The target is the bacterial transcription termination/antitermination protein NusG.

Target sequence: MITDQEKNWYVVRCFSGHEKKVREYLLEQIEEQGLNDRITDILIPTETVIEIRAGKKRTKEKNFFPGYILLEGVYDENVNNLVSNAPSVIGFLKADKNKKVPAPLKQDEVDRILGKVTHNKEVVASGGLVEIPFKKGDLVRVVDGPFKGFDGNIEEVYPEKLKLIVLVSIFGRKTPVEVDVNQVEPES

Starting nanobody, numbered sequentially along the chain: QVQLQESGGGLVQAGGSLRLSCAASGRSIGFYNAGWFRQAPGTEREFVAAIISVGGITYYADSVKGRFTISIDKAKNTVYLQMNSLKPEDTAVYYCAAAGNKLSEDTADYWGQGTQVTVSS

Here is the predicted structure of the unmutated complex.
Amino acid sequence: MITDQEKNWYVVRCFSGHEKKVREYLLEQIEEQGLNDRITDILIPTETVIEIRAGKKRTKEKNFFPGYILLEGVYDENVNNLVSNAPSVIGFLKADKNKKVPAPLKQDEVDRILGKVTHNKEVVASGGLVEIPFKKGDLVRVVDGPFKGFDGNIEEVYPEKLKLIVLVSIFGRKTPVEVDVNQVEPES
Amino acid sequence: QVQLQESGGGLVQAGGSLRLSCAASGRSIGFYNAGWFRQAPGTEREFVAAIISVGGITYYADSVKGRFTISIDKAKNTVYLQMNSLKPEDTAVYYCAAAGNKLSEDTADYWGQGTQVTVSS
């Protein structure tokens, strides 16, 4: 039997905000190149957020891992070429820059990321002034959301959107992740 | 692009069964969360069943749980809805839908044109 190739989940890094365009491009190319038996899923890690604004509920999709997409498949040269040559794709995330092949996600990482995909989260938006108690360089711990339990330093603060960019250690690399202000606590 | 085409609707006696098919073309349906919605005259379209791409997990509306089964045949690029123990209340136009994200009426990216199911008493 020569069909005993193992499927794994891999991380593909792309320009932040381009995840949907990359996914659409890859889906188109998978059909054109006949790679449906190699790549079996492409996931943009979003969660459903129920926002209550002025007493009204609305549902929106929130990307909790901007600049990254997840790919399930059997890694080979054809898959690597398709993904690496896609517009806006930086490449497969590798544990070590000296490695020729990307490391697949460990099972506990898969379970954590995929288990958060269907989580509903209620967010209350305020129209008032909000004091942001964090600044660039602060060490914080993520206490909610898909990156719960990670520590990192704040790289950017977006007060008008109530967002932070935190550099956390994921897959052995400092990785910028976007979190809500209410998802972190000071680690001092 | 994904195109979705439903079939298998029709007239059936209460207590009977039907199997709806949703043939997808353009791309593999396995990349999408796929499902079924239905709309009776004078009502809002409501969720019936979904199968998500990750792990093949299924979800059902309470009104159909235990009677309906959603499944997917990736080789035929087709999503099925097996409807058993049909009731007159199941009479509706059934729509197939697919989404790259969570599947709901507000988030579906692709819809079929619908197939009529009529359950007579």

All structures and binding effects described here are predicted by computation, not measured in a laboratory.

What happens when the binder's Val54, in CDR2, changes to Ile?

Result: The variant ranks lower, so Val54 stays. Neither it nor the starting design has a reliable pose, leaving no contacts to explain the difference.

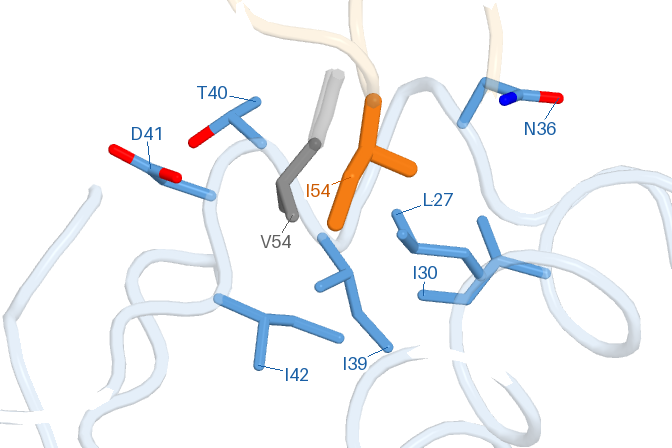
Val54 to Ile near target Leu27, Ile30 and Asp41, with the old binder overlaid on the new pose (old side chain gray, new orange, target residues blue). In every panel, a dashed line is a polar contact in that particular model; only those that persist from model to model count as bonds in the text.

How does the binder fare with Phe31 to Tyr in CDR1 and Ser53 to Arg in CDR2?

Result: It is predicted to bind far better, and both substitutions are kept. A defined pose emerges. Tyr31 lies against target Leu27, Thr40 and Asp41 and hydrogen bonds to Asn36 and the Ile39 backbone, while its own backbone bonds to Arg23. Arg53 forms a salt bridge with target Asp41, despite the like charge of Arg23 nearby. Either substitution, or both, could be responsible.

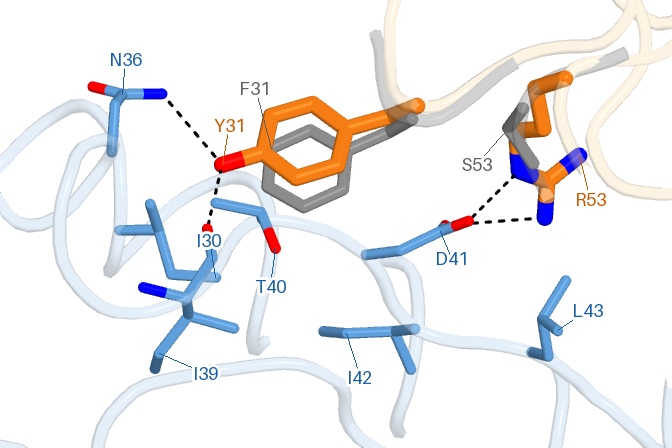
Phe31 to Tyr and Ser53 to Arg, with target Asn36, Ile39, Thr40 and Asp41.

What does Arg27 to Val, in CDR1, do?

Result: This variant ranks far below the best design so far and is dropped. Arg27 forms salt bridges with Glu24 and Glu28 on a target helix and rests against Leu27. Valine cannot pair with these acids, which may explain why the pose becomes uncertain.

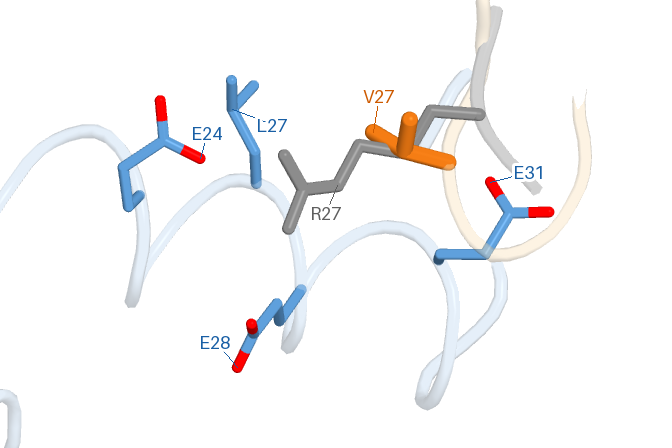
Arg27 to Val beside target Glu24, Leu27 and Glu28.

And Arg27 to Leu?

Result: Predicted binding is again far worse, with no dependable pose, so Arg27 remains. Leucine is longer than valine but equally uncharged, suggesting that this acidic patch needs more than hydrophobic contact.

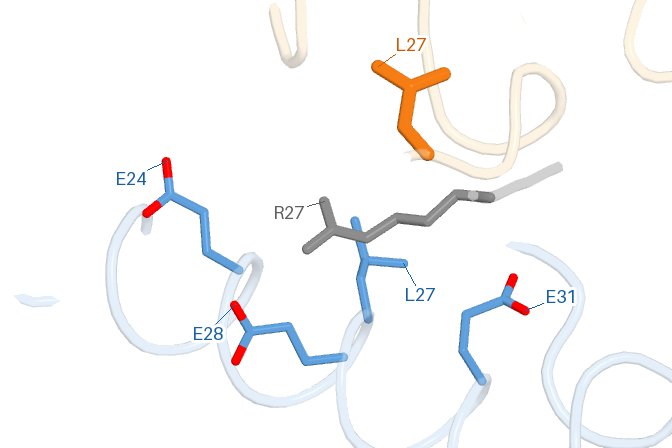
Arg27 to Leu beside target Glu24, Leu27 and Glu28.

In CDR3, what follows from Asn101 to His?

Result: The variant ranks far lower, and Asn101 is retained. Its amide hydrogen bonds to target Thr46 and the Ile44 backbone, and it touches Glu61. Histidine's bulkier ring may not fit this polar site, though the variant has no trustworthy pose to confirm that.

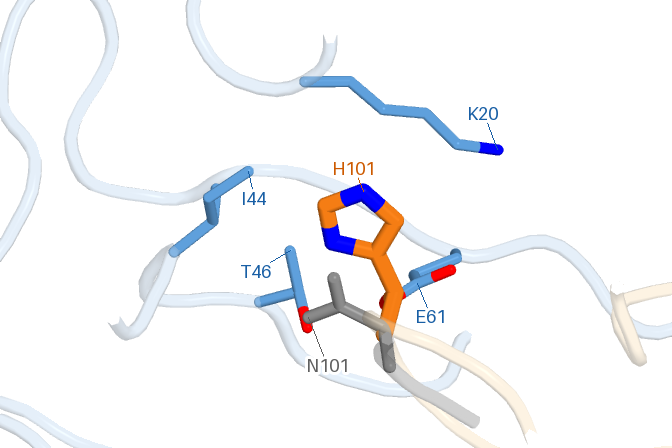
Asn101 to His near target Ile44, Thr46 and Glu61.

What about Tyr31 to Phe together with Gly100 to Tyr in CDR3?

Result: The pair is predicted to bind far worse and is discarded. Phenylalanine lacks the hydroxyl for bonding to target Asn36 and Ile39, while a large ring replaces a glycine that only grazes Arg23. The pose is no longer well defined, and this variant cannot separate the two effects.

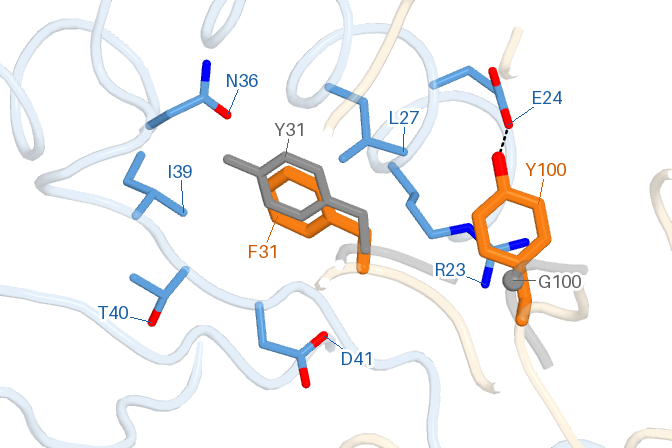
Tyr31 to Phe and Gly100 to Tyr, with target Arg23, Leu27, Asn36 and Ile39.

How does Tyr31 to Gln compare with the best design so far?

Result: It ranks far lower and yields no reliable pose, so Tyr31 stays. Glutamine can hydrogen bond, but it probably cannot replace the flat ring lying against target Leu27, Thr40 and Asp41.

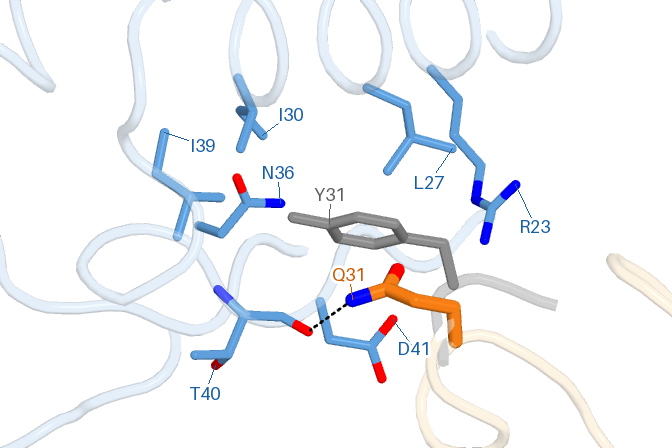
Tyr31 to Gln among target Leu27, Asn36, Thr40 and Asp41.

What is the effect of Lys102 to Thr in CDR3?

Result: Predicted binding is far better, and Thr102 is carried forward. Lysine touches target Glu61 and bonds to it through its backbone, without a salt bridge. Threonine keeps that bond, adds hydrogen bonds to Thr48 and Glu61, and packs against both and Val124.

The pose also shifts. The binder's Asn101 loses its packing with Glu61, but Ser104 and Thr107 now meet target Thr59, and Asp106 bonds to the Thr59 backbone. A short polar side chain seems to let CDR3 settle along this strand.

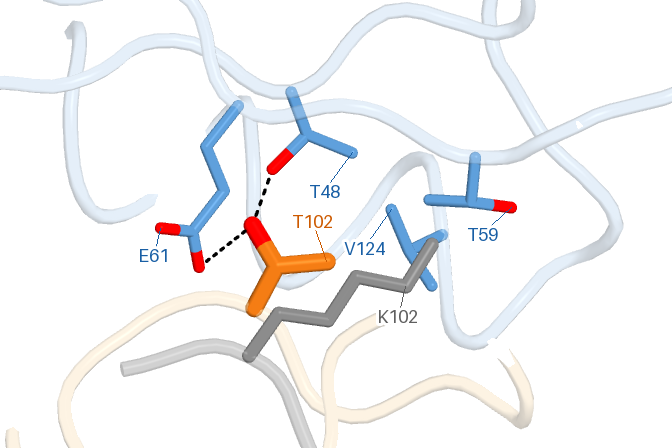
Lys102 to Thr with target Thr48, Thr59, Glu61 and Val124.

What happens with Tyr31 to Trp?

Result: The variant ranks far lower and is set aside. Tryptophan keeps tyrosine's packing and adds target Ile30 and Ile39, but loses the hydrogen bonds to Asn36 and Ile39. New polar contacts elsewhere, including a salt bridge from binder Asp109 to target Lys20, do not compensate. The larger ring may fit awkwardly, though the contacts do not establish the cause.

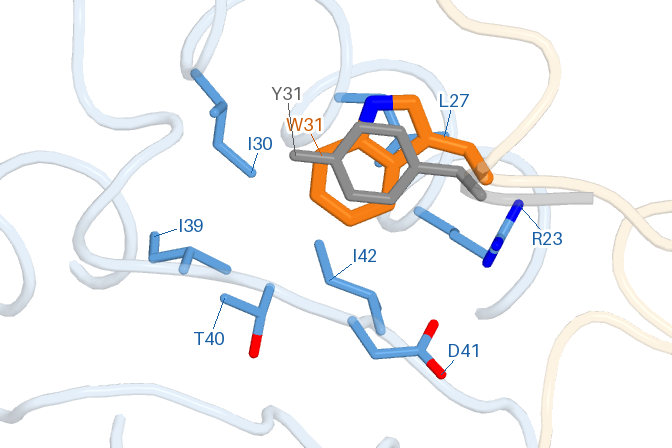
Tyr31 to Trp among target Arg23, Leu27, Ile30 and Ile39.

Back in CDR1, what does Asn33 to Asp do?

Result: It is predicted to bind better and joins the best design so far. Asparagine merely touches target Lys121, whereas the similarly sized aspartate forms a salt bridge with it, the likely source of the gain. The binder's Val54 also reaches Leu114. Its Asn101 gives up the Thr46 bond, gaining a backbone bond to Lys121 and renewed contact with Glu61.

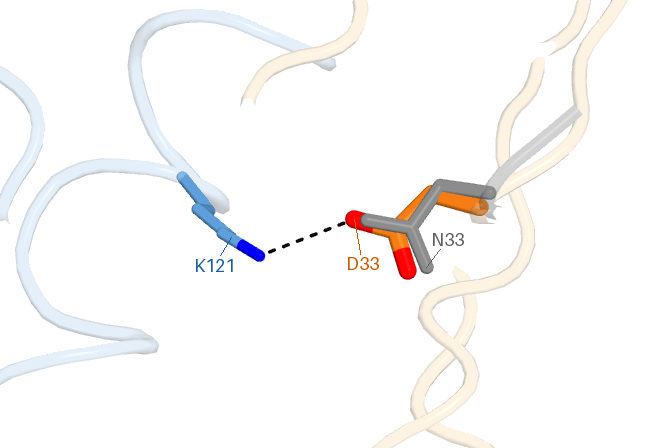
Asn33 to Asp next to target Lys121.

How does Tyr59 to Asn, in CDR2, fare?

Result: This variant ranks higher, so Asn59 is adopted. Both residues lie against target Glu122 and Ala125, and the contacts do not explain the improvement. A smaller polar side chain may simply sit more easily on this helix.

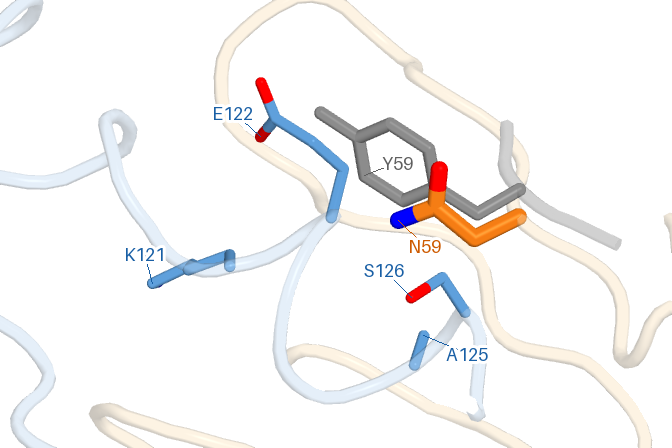
Tyr59 to Asn beside target Glu122 and Ala125.

What if Asn59 to Tyr is combined with Thr102 to Val?

Result: The combination is predicted to bind worse, and neither substitution is kept. Tyr59 touches target Glu122 but not Ala125. Valine has threonine's shape without its hydroxyl, and it loses Thr48 and the backbone bond to Glu61. Binder Asn101 also loses its bond to Lys121. Since Tyr59 alone already ranks below Asn59, valine's share of the decline is unclear.

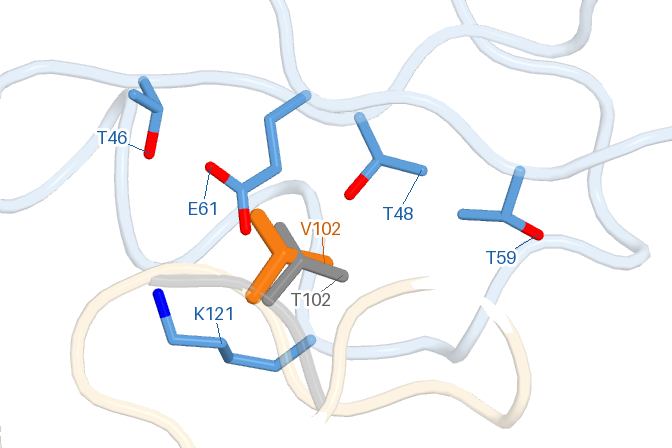
Thr102 to Val with target Thr48 and Glu61.

What comes of Ser104 to Thr in CDR3?

Result: The ranking is about the same, and Ser104 stays. Threonine adds a hydrogen bond to target Thr59, which serine only touches. Elsewhere, binder Ile57 gains contact with Thr118 and Glu122, while Thr107 loses Thr59 and Thr102 trades packing on Glu61 for Lys121. These changes may cancel out.

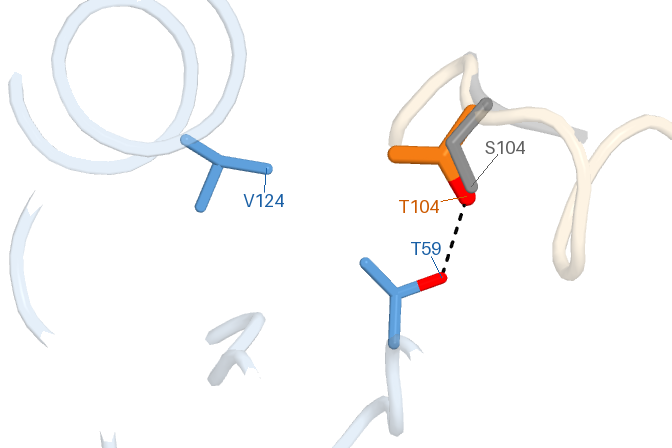
Ser104 to Thr near target Thr59 and Val124.

How about Gly100 to Leu?

Result: It is predicted to bind far worse and is not kept. Where glycine only brushes target Arg23, leucine presses against Lys20 and Glu24 and bonds to Arg23 through its backbone. However, binder Tyr31 loses its contacts with Ile39, Thr40 and Asp41. Filling this space appears to disturb CDR1's seating.

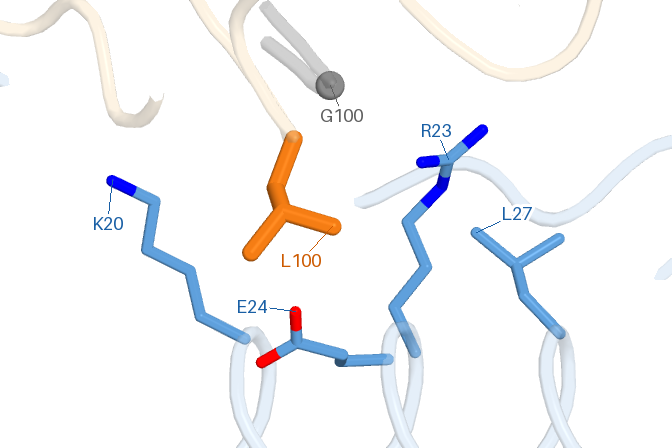
Gly100 to Leu among target Lys20, Arg23 and Glu24.

And Gly100 to Trp?

Result: The variant ranks lower, leaving Gly100 in place. Tryptophan meets target Lys20, Arg23 and Ile44, but the binder's Phe47 and Asn59 lose Ala125, and Ser104 loses Thr59. Again, a side chain here seems to cost contacts elsewhere. Size alone is not the explanation, since leucine fares worse.

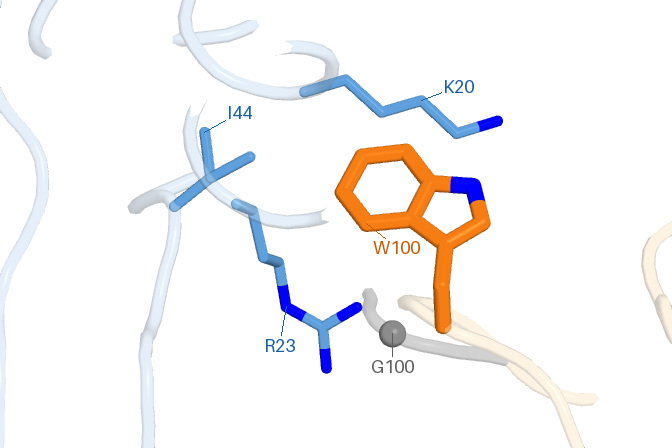
Gly100 to Trp among target Lys20, Arg23 and Ile44.

What does Tyr31 to Phe do on its own?

Result: Predicted binding is essentially unchanged, and Tyr31 is retained. Phenylalanine loses the hydrogen bonds to target Asn36 and Ile39, but keeps the other contacts and packs against Ile30 and Ile39. A ring of this size thus seems to matter more than the hydroxyl. That points toward Arg53 in the earlier gain and Tyr100 in the earlier loss, although the rest of the binder has since changed.

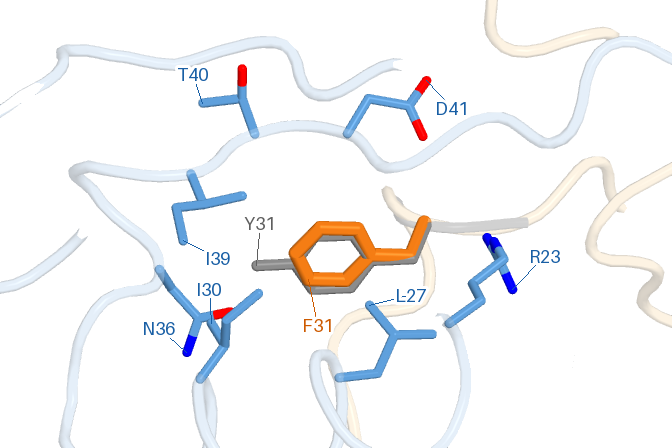
Tyr31 to Phe among target Leu27, Ile30, Asn36 and Ile39.

In CDR3, how does Asp106 to Glu compare?

Result: It ranks about level with the best design so far, which keeps Asp106. Aspartate forms a salt bridge with target Arg58 and bonds to the Thr59 backbone, while the longer glutamate only skims Lys57, Arg58 and Thr59. Those bonds apparently contribute little.

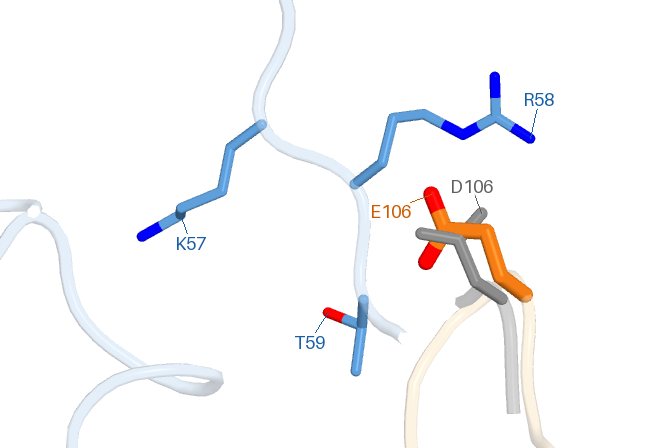
Asp106 to Glu near target Lys57, Arg58 and Thr59.

What is the outcome of Asp33 to Ser?

Result: The variant is predicted to bind far worse, so Asp33 stays. Short, neutral serine loses the salt bridge to target Lys121 and makes no lasting contact. Binder Tyr31 also slips off Thr40 and Asp41, and Phe47 off Ala125, despite gains elsewhere. The salt bridge may help position the wider interface.

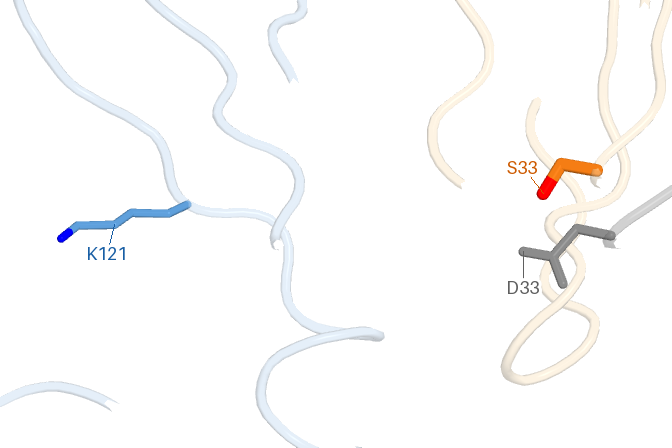
Asp33 to Ser next to target Lys121.

The best design overall carries Phe31 to Tyr, Asn33 to Asp, Ser53 to Arg, Tyr59 to Asn and Lys102 to Thr. It ranks far above the start, and its interface is predicted with confidence.

Final sequence: QVQLQESGGGLVQAGGSLRLSCAASGRSIGYYDAGWFRQAPGTEREFVAAIIRVGGITNYADSVKGRFTISIDKAKNTVYLQMNSLKPEDTAVYYCAAAGNTLSEDTADYWGQGTQVTVSS

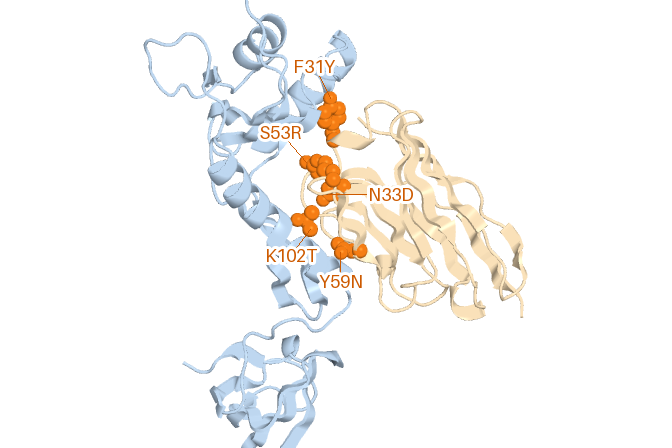
The final complex, with the target pale blue, the binder pale orange and side chains that differ from the start as orange spheres.

What does this target want from a binder? The predictions favor complementary charges: binder Arg27 against target Glu24, Asp33 against Lys121 and, though never tested alone, Arg53 against Asp41. They favor Tyr or Phe at binder position 31, lying against target Leu27, Thr40 and Asp41. Compact polar side chains suit CDR3, with Asn101 and Thr102 meeting target Glu61 and Thr102 also bonding to Thr48. Along the target helix from Leu114 to Ala125, binder Val54 and Asn59 pack alongside Ile52 and framework Phe47. Positions 104 and 106 tolerate conservative changes.

The predictions disfavor hydrophobic replacements for Arg27, Gln or Trp at 31, Ser at 33, Tyr at 59, His at 101, Lys at 102 and bulky side chains in place of Gly100. Extra local contacts can accompany worse predicted binding, especially when established contacts are lost elsewhere.